A minibinder against ribosomal protein uL10

Target, large ribosomal subunit protein uL10 from Lactobacillaceae: MSEQTVAIKAKKVASVTEELKNASSIVIINYRGLTVAEVTDLRQQLRDEGVKMEVIKNKVMDRAAAEAGFDDLKPTFNGPTAVVFSSEDPVAGPKIVHNFAKTNDKLKLKGGVIDGEVASLEEITAYAALPSREELLSTLANILQAPVRNFAYGVKAIADKKQSDDGDAA

Starting design, a 76-residue minibinder: ESILEKIIKSLSEAIKKLEKLIEELKRMIEKLKKSSSYRSFKSFIEFLKELLEATEKAKKTFKEMREIVKEALASQ

Predicted starting complex, target first:
Amino acid sequence: MSEQTVAIKAKKVASVTEELKNASSIVIINYRGLTVAEVTDLRQQLRDEGVKMEVIKNKVMDRAAAEAGFDDLKPTFNGPTAVVFSSEDPVAGPKIVHNFAKTNDKLKLKGGVIDGEVASLEEITAYAALPSREELLSTLANILQAPVRNFAYGVKAIADKKQSDDGDAA
Amino acid sequence: ESILEKIIKSLSEAIKKLEKLIEELKRMIEKLKKSSSYRSFKSFIEFLKELLEATEKAKKTFKEMREIVKEALASQ
């Protein structure tokens, strides 16, 4: 009887430990006071970016975090907590929950993990506010594009005038 | 406004935008280096430093191009 319960819990701890180790970023949030509609909306936004939100019992998180080497994360495992796992894009989860919290003051970010290092609330918030690598590269590319376009227009104008002058000479 | 004047204006506008981007990148790097979690931001800081270098080179190139076009305009 309780042997089966212990085995199920151990499997859950092992599963969560693997998720913690494999995530590119992790955000710990408090969702107390959110309506079912608001939680559903948040889950949908996360799902659209391939990010997983999972409610995990605090005792399971305590053990999984210890096994994953994230002991410093343990102070965040109190009250109604959820865990946001970003697997491919480490910025996706942090940005979505940060932006959601801007328009819903009941959602609280508590901390997380970035690049395998435990991060405070302040660090997660700062990370979430950073522009993405793609955004920064696009910004530079857009700046470079205008002078190139104007050179091309200038070359076309010269070519068009030369073609007209040749026609007049005939 | 001549074609050369339009090119000079476009380069000047791009140089201003590059200067703004350089300042923003420097500010982000400085802020992240002072963070107690510098290790968490290490790979992003390295990216910012590379982007800063590329942006500074682009600005230098556009300034050189602008001087060349200004000389061409003055010789007309």
């Amino acid at each position: 009887m309780s042997e089966q319960t212990v085995a199920i819990k151990a499997k859950k701890v092992a599963s969560v430990t693997e998720e913690l180790k494999n995530a590119s970023s992790i955000v710990i949030i408090n969702y107390r006071g959110l309506t079912v509609a608001e939680v559903t909306d948040l889950r949908q936004q996360l799902r659209d970016e391939g990010v997983k939100m999972e409610v995990i019992k605090n005792k399971v998180m305590d053990r999984a975090a210890a096994e994953a080497g994230f002991d410093d994360l343990k102070p965040t495992f109190n009250g109604p907590t959820a865990v946001v796992f970003s697997s491919e894009d480490p910025v996706a989860g942090p940005k979505i929950v940060h932006n959601f919290a801007k328009t819903n003051d009941k959602l609280k970010l508590k901390g997380g993990v970035i690049d395998g290092e435990v991060a405070s609330l302040e660090e997660i918030t700062a990370y979430a506010a950073l522009p993405s690598r793609e955004e920064l590269l696009s910004t530079l590319a857009n700046i470079l594009q205008a002078p190139v376009r104007n050179f091309a227009y200038g070359v076309k104008a010269i070519a068009d005038k030369k073609q007209s002058d040749d026609g007049d000479a005939a | 406004e001549s074609i050369l004047e339009k090119i000079i204006k476009s380069l000047s506008e791009a140089i201003k935008k590059l200067e703004k981007l350089i300042e923003e990148l420097k500010r982000m790097i400085e802020k992240l280096k002072k963070s107690s979690s510098y290790r968490s931001f290490k790979s992003f800081i390295e990216f910012l430093k590379e982007l800063l270098e590329a942006t500074e080179k682009a600005k230098k190139t556009f300034k050189e191009m602008r001087e060349i076009v200004k000389e061409a305009l003055a010789s007309q």

The site on the target ran from a strand and loop region around I114 and D115, past E123 and Y127, to a largely hydrophobic helical stretch from L136 to F151. The binder lay along it as two helices joined by a loop. Every target residue named here is numbered 90 or above, and lower numbers belong to the binder.

All structures and effects on binding were computed, not measured, and may be mistaken. Each trial was made from the best design so far, called the reference, and compared with it.

Trial 1 introduced S40Y, F44Y and V69T, which together were predicted to stabilize the complex. In the binder's second helix, S40 had touched only target I114. Y40 also reached E117, V118, A119 and E123, and hydrogen-bonded to E123 and the V118 backbone. F44 had rested against target L130 and R133, whereas Y44 met V91, Y127, L130 and P131 and hydrogen-bonded to the P131 backbone. T69 largely gave up the valine's contact with target F151. Tyrosine offers a broad ring with a polar tip, which probably suited this mixed surface, although no single mutation could be credited. All three were carried forward.

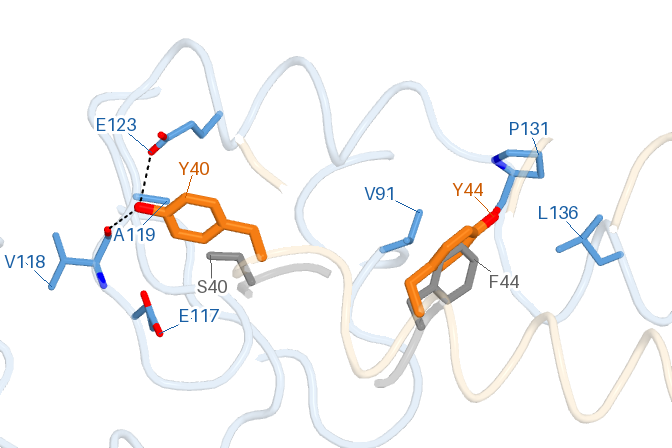
S40Y and F44Y, with old side chains in gray, new ones in orange, and target residues including V91, V118, E123 and P131 in blue. In every panel, a dashed line is a polar contact in that particular model; the discussion ignores those that don't recur across predictions.

In trial 2, E24R and S37M appeared in the model to make the binder better at binding the target. In the binder's loop, S37 had only grazed target E123, while the longer methionine lay against both E123 and A126. In the first helix, E24 had lacked a steady partner, and R24 just brushed target P131 and L136. The added contact may have outweighed the loss of the salt bridge between binder R39 and target E117. This design became the reference.

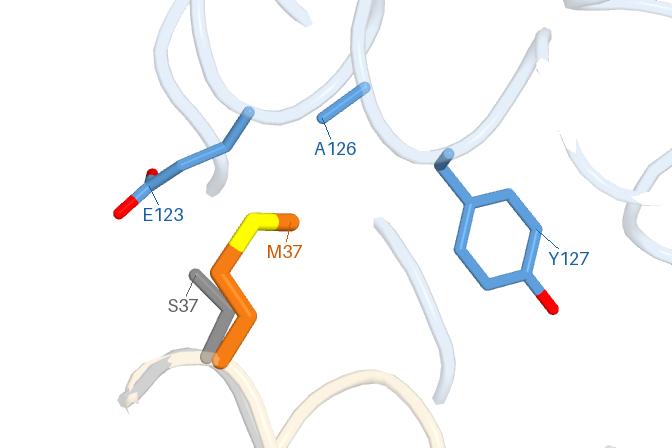
S37M beside target E123, A126 and Y127.

After Y40I, S43H and Y44I in trial 3, the binder was expected to lose affinity relative to the reference. I40 reached only target I114 and E123, I44 reached only L130, and the hydrogen bonds of both tyrosines disappeared. H43 still hydrogen-bonded to target D115, but without the backbone bond that S43 had made. Isoleucine is shorter than tyrosine and has no hydroxyl, so hydrophobicity alone was perhaps insufficient in this region. The mutations were dropped.

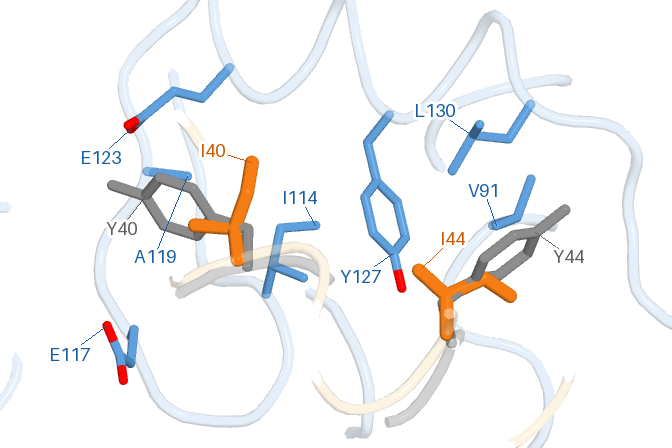
Y40I and Y44I with target residues including I114, E123, Y127 and L130.

Trial 4 combined K9R, R24K and F62L, and the predicted stability of the complex was about unchanged. Binder position 9 had no steady target contact with either side chain, and K24 lost the arginine's faint ones. In the second helix, F62 had covered target L144 and P147, while the smaller leucine held only L144. Binder L18 and A58 also met L144 now, possibly making up the difference. The reference stayed.

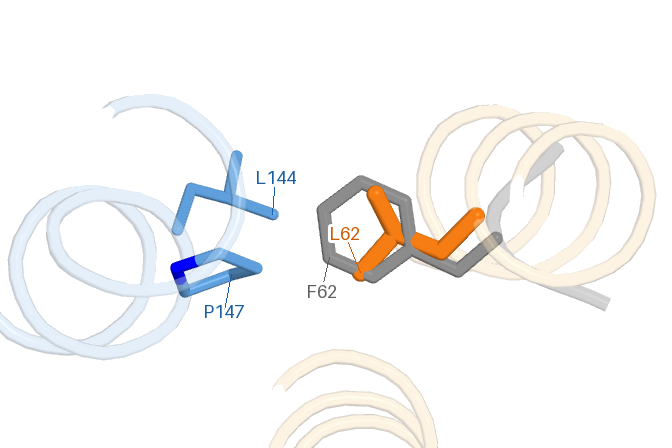
F62L next to target L144 and P147.

With A14L and M37Q in trial 5, the modelled binder seemed worse at binding the target. The small A14 in the first helix had fitted against target P147. Leucine contacted I143 and F151 instead, and binder F62 also came away from P147. In the loop, the more polar Q37 kept target E123 but lost A126, and binder Y40 lost its hydrogen bond to E123. Crowding at the proline, a poorer loop fit or both could have been responsible. Neither mutation was kept.

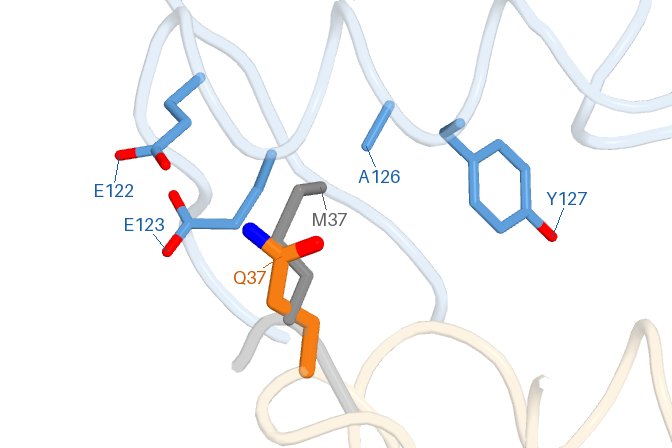
M37Q near target E122, E123, A126 and Y127.

Following I3N and L18T in trial 6, predicted affinity was about level with the reference. In the first helix, I3 had leaned on target G154 and A157, and L18 on I143. Their polar replacements only skimmed A157 and I143, while binder T55 picked up target L140. The two original contacts apparently mattered little or were compensated. The reference was retained.

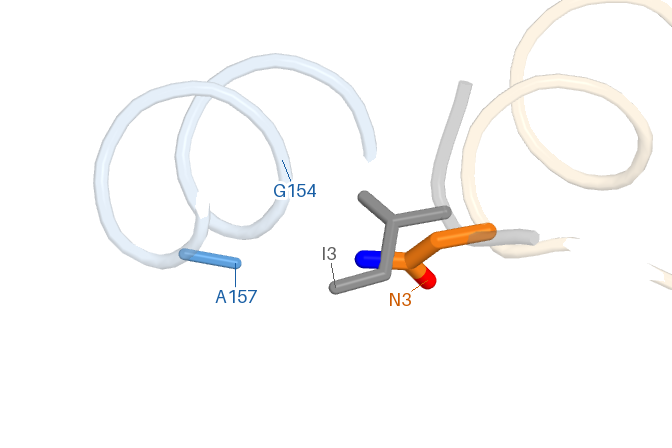
I3N opposite target G154 and A157.

Trial 7 made Y40D and F47Y, and the computed result was a strongly destabilized complex. D40 retained target I114 and E123 but lost the tyrosine's other contacts and hydrogen bonds, and it placed a negative charge close to that of E123. Farther along the second helix, F47 had nestled against target R133, L136 and L137. Y47 hydrogen-bonded to the R133 backbone but left both leucines. Binder M37 also lost target A126. Charge repulsion and lost hydrophobic contact were both plausible causes, and the pair was discarded.

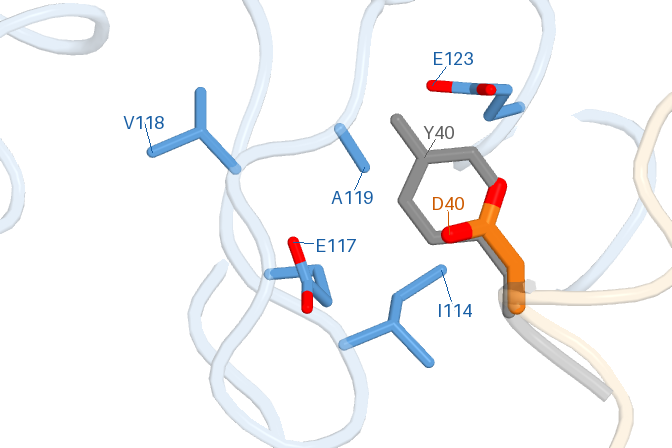
Y40D among target I114, E117, V118, A119 and E123.

In trial 8, K17I and L21K left the binder, as modelled, no better or worse at binding. Both positions lay in the first helix, and position 17 touched target I143 as either lysine or isoleucine. L21 had spanned target T139, L140 and I143, whereas K21 kept only I143. Elsewhere, binder L18 gained target L144 and F62 gained V148, while L32 lost L130. These shifts may have roughly cancelled, and the reference stood.

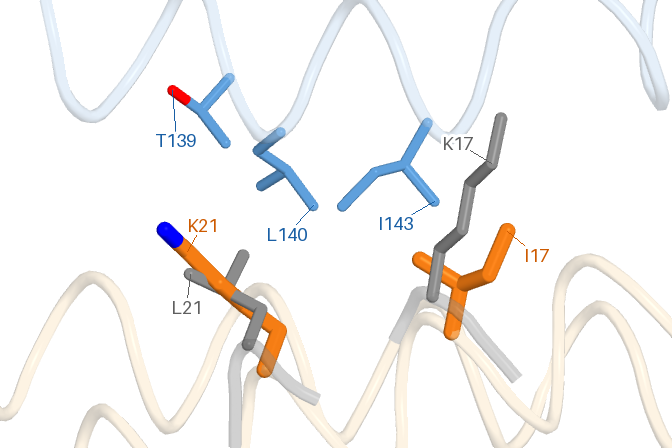
L21K and K17I alongside target T139, L140 and I143.

After L21S and F41Y in trial 9, the binder was predicted to gain affinity over the reference. S21 gave up the leucine's contacts apart from a light touch on target I143. Y41, early in the second helix, sat against target Y127 and L130 just as F41 had, and binder L32 lost L130. The contacts did not explain the improvement. Both mutations entered the new reference.

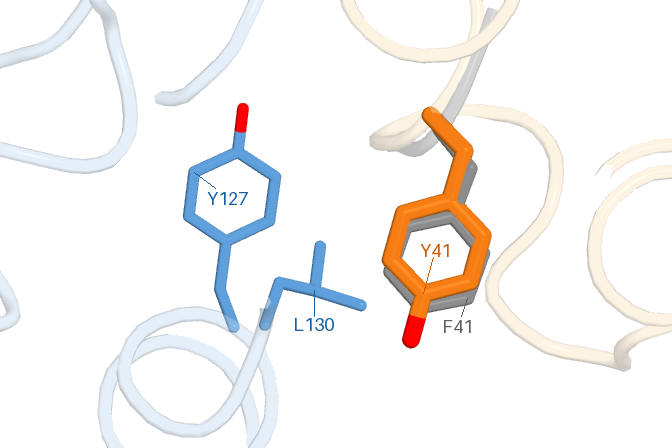
F41Y with target Y127 and L130.

Trial 10 brought I3V and L4M, which left the computed stability of the complex much the same. Near the binder's N terminus, I3 had by now only grazed target G154 and A157, and V3 settled against G154. Position 4 had no lasting contact before or after. As in trial 6, this end of the helix seemed tolerant. The mutations were not adopted.

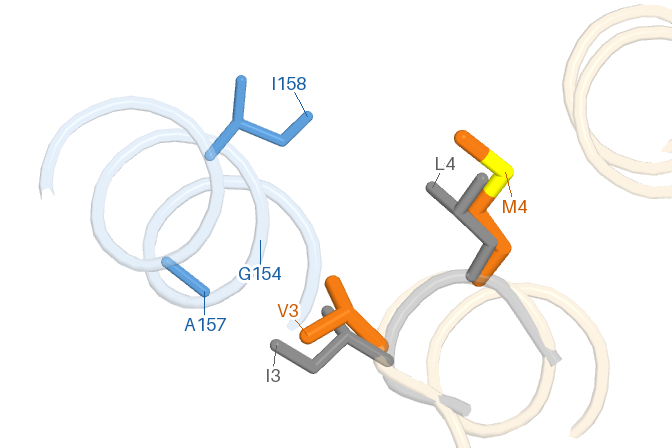
I3V and L4M near target G154, A157 and I158.

In trial 11, S10D and E23A appeared to make the binder neither better nor worse at binding in the model. In the first helix, D10 preserved the serine's hydrogen bond to target N150, whose amide can donate to either side chain. Binder position 23 had no steady partner in either form. New contacts from binder L18 to target L144 and from T55 to L140 brought no evident benefit, and the reference remained.

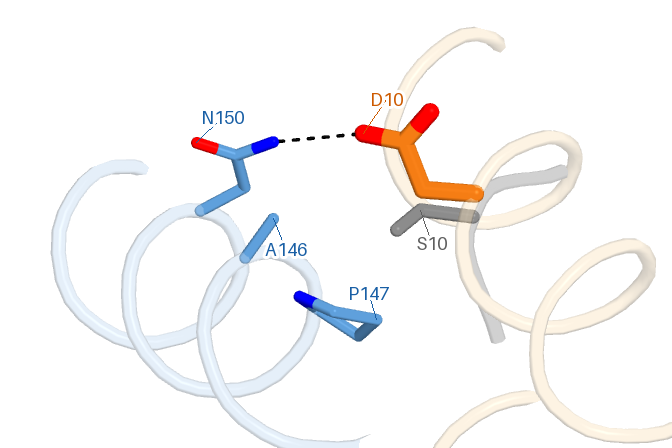
S10D beside target A146, P147 and N150.

With R39H and Y41L in trial 12, expected affinity fell below that of the reference. At the start of the second helix, R39 had formed a salt bridge with target E123, whereas the shorter, mostly uncharged histidine scarcely reached E117. L41 held target Y127 but lost the tyrosine's contact with L130. Either the missing charge pair or the missing ring could have accounted for the decline. Both mutations were set aside.

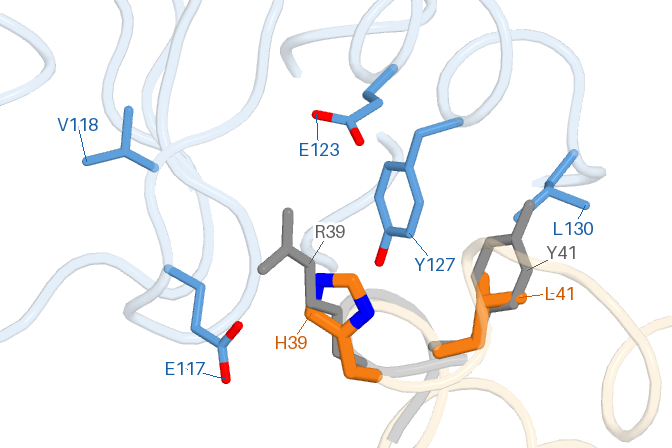
Y41L and R39H with target E117, V118, E123, Y127 and L130.

Trial 13 introduced L11Y, A14W and K17W, which were predicted to destabilize the complex greatly. Binder L11 and A14 had both rested on target P147. Y11 moved to N150 and hydrogen-bonded to the F151 backbone, W14 spread over A146, P147 and N150, and W17 lost the lysine's contact with I143. Binder I7 shifted from target F151 to Y153, S10 lost its bond to N150, and A72 gained I158. The large rings probably displaced the first helix from a close fit, despite making new contacts. None was kept.

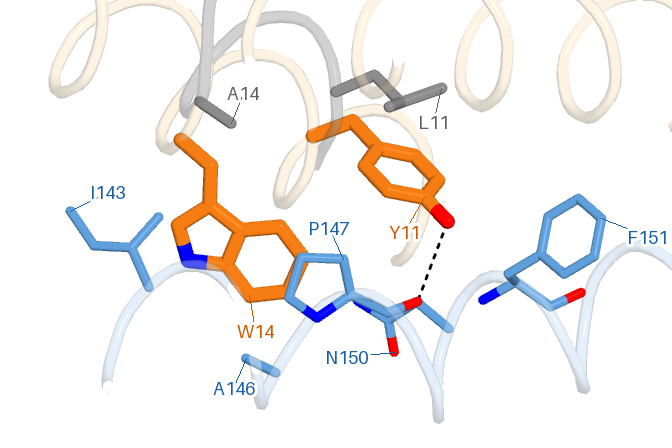
A14W and L11Y facing target I143, A146, P147, N150 and F151.

In trial 14, L18Y, L51F and M65V left the modelled binder far worse at binding. Y18 added target L140 to the leucine's contact with I143. In the second helix, F51 added target L137 to L136 and L140, but neighbouring binder F47 lost L137. The short V65 no longer reached target F151 as methionine had. The rings may have crowded an already filled surface, or the gap at F151 may have been costly. The reference was unchanged.

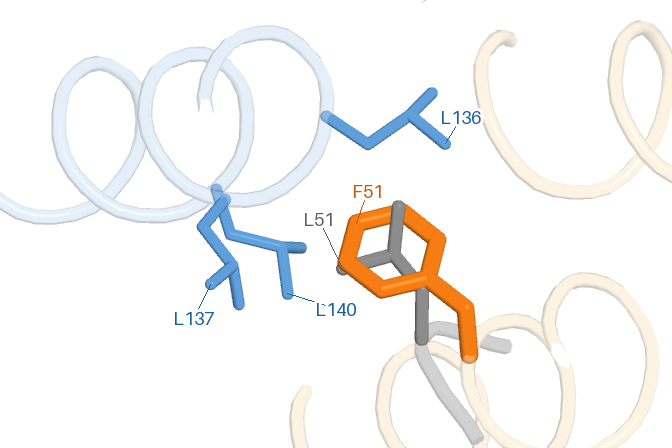
L51F against target L136, L137 and L140.

After L11T, Y44N and L51E in trial 15, the binder showed a large loss in predicted affinity. T11 kept only a trace of the leucine's contact with target P147. N44 touched L130 and hydrogen-bonded to Y127, but lost the tyrosine's hold on V91 and P131. E51 kept L136 and lost L140, and binder S43 lost its backbone bond to D115. Placing polar groups, especially a carboxylate, against hydrophobic target residues was a likely cause. All three were dropped.

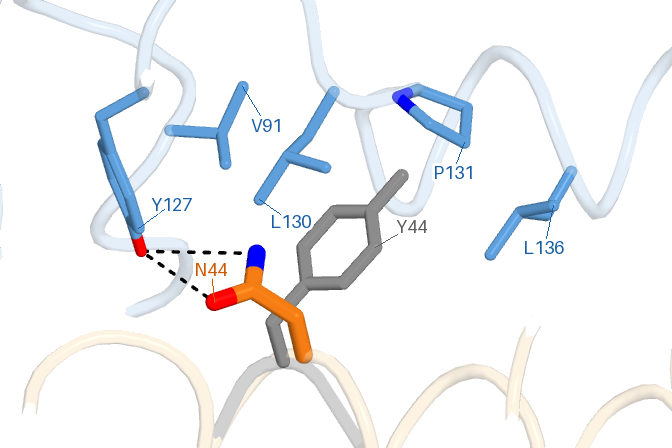
Y44N amid target V91, Y127, L130, P131 and L136.

Trial 16 combined A14P, M37V and K42A, and the computed complex was far less stable. P14 still met target P147, but proline lacks a backbone amide hydrogen and may have strained the first helix. V37 lost the methionine's contact with target A126 and hardly reached E123. A42 lacked the backbone hydrogen bond that K42 had made to target D115. Binder S10 also lost its bond to N150, and R39 switched from E123 to E117. These effects could not be separated, and the reference stayed.

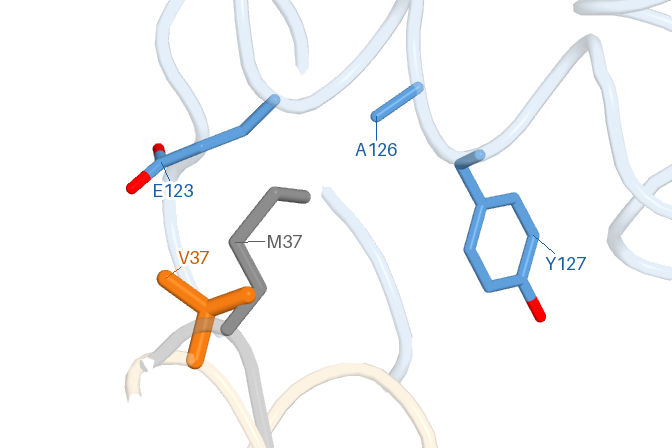
M37V next to target E123, A126 and Y127.

In trial 17, S10D and Y44V appeared to leave modelled binding about as it was. D10 again kept the hydrogen bond to target N150. V44 lay against target Y127 and L130, giving up V91, P131 and the tyrosine's backbone hydrogen bond. Binder L18, L48 and T55 gained target L144, L136 and L140, respectively. The hydrogen bond at position 44 thus seemed dispensable here, which suggested that the loss in trial 3 owed more to position 40 or 43. Neither mutation was carried forward.

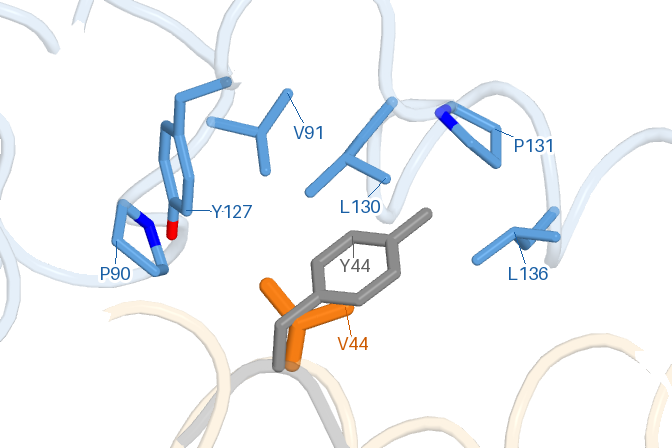
Y44V with target residues including V91, Y127, L130 and P131.

The best design overall came from trial 9: ESILEKIIKSLSEAIKKLEKSIERLKRMIEKLKKSSMYRYYKSYIEFLKELLEATEKAKKTFKEMREITKEALASQ

It carried L21S, E24R, S37M, S40Y, F41Y, F44Y and V69T. It was predicted to bind far better than the starting design, and its interface was modelled with confidence.

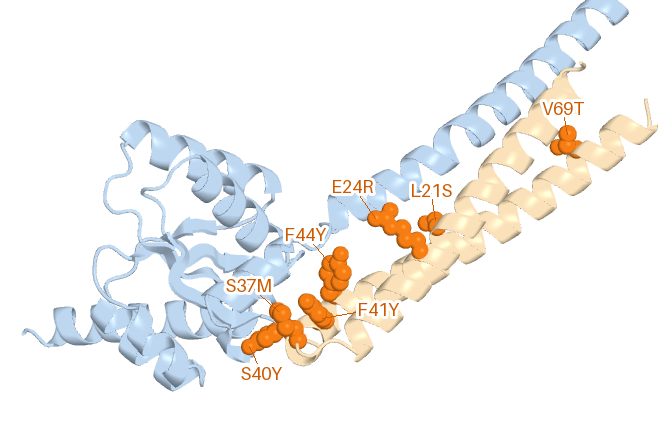
The whole final complex, with the target in pale blue, the binder in pale orange and the side chains that differ from the start as orange spheres.

Because mutations always came in groups, the preferences at single positions remained inferences. Around target I114 to P131, the predictions favored tyrosine at binder position 40, for its broad contact and hydrogen bonds, and a long nonpolar side chain such as methionine at 37. They also favored arginine at 39, tyrosine at 41, and hydrogen bonds from 42 and 43 to target D115. Position 44 accepted tyrosine or the smaller, nonpolar valine. Along the target's hydrophobic helical stretch, they favored keeping binder F47 and L51 on the leucines, L11 and a small A14 on P147, I7 and M65 on F151, and serine or aspartate at 10 as a partner for N150. Binder positions 3, 21 and 62 were more forgiving. The predictions went against designs with an acidic residue at 40 or 51, glutamine or valine at 37, bulk or proline at 14, or extra aromatic rings at 11, 17, 18 and 51.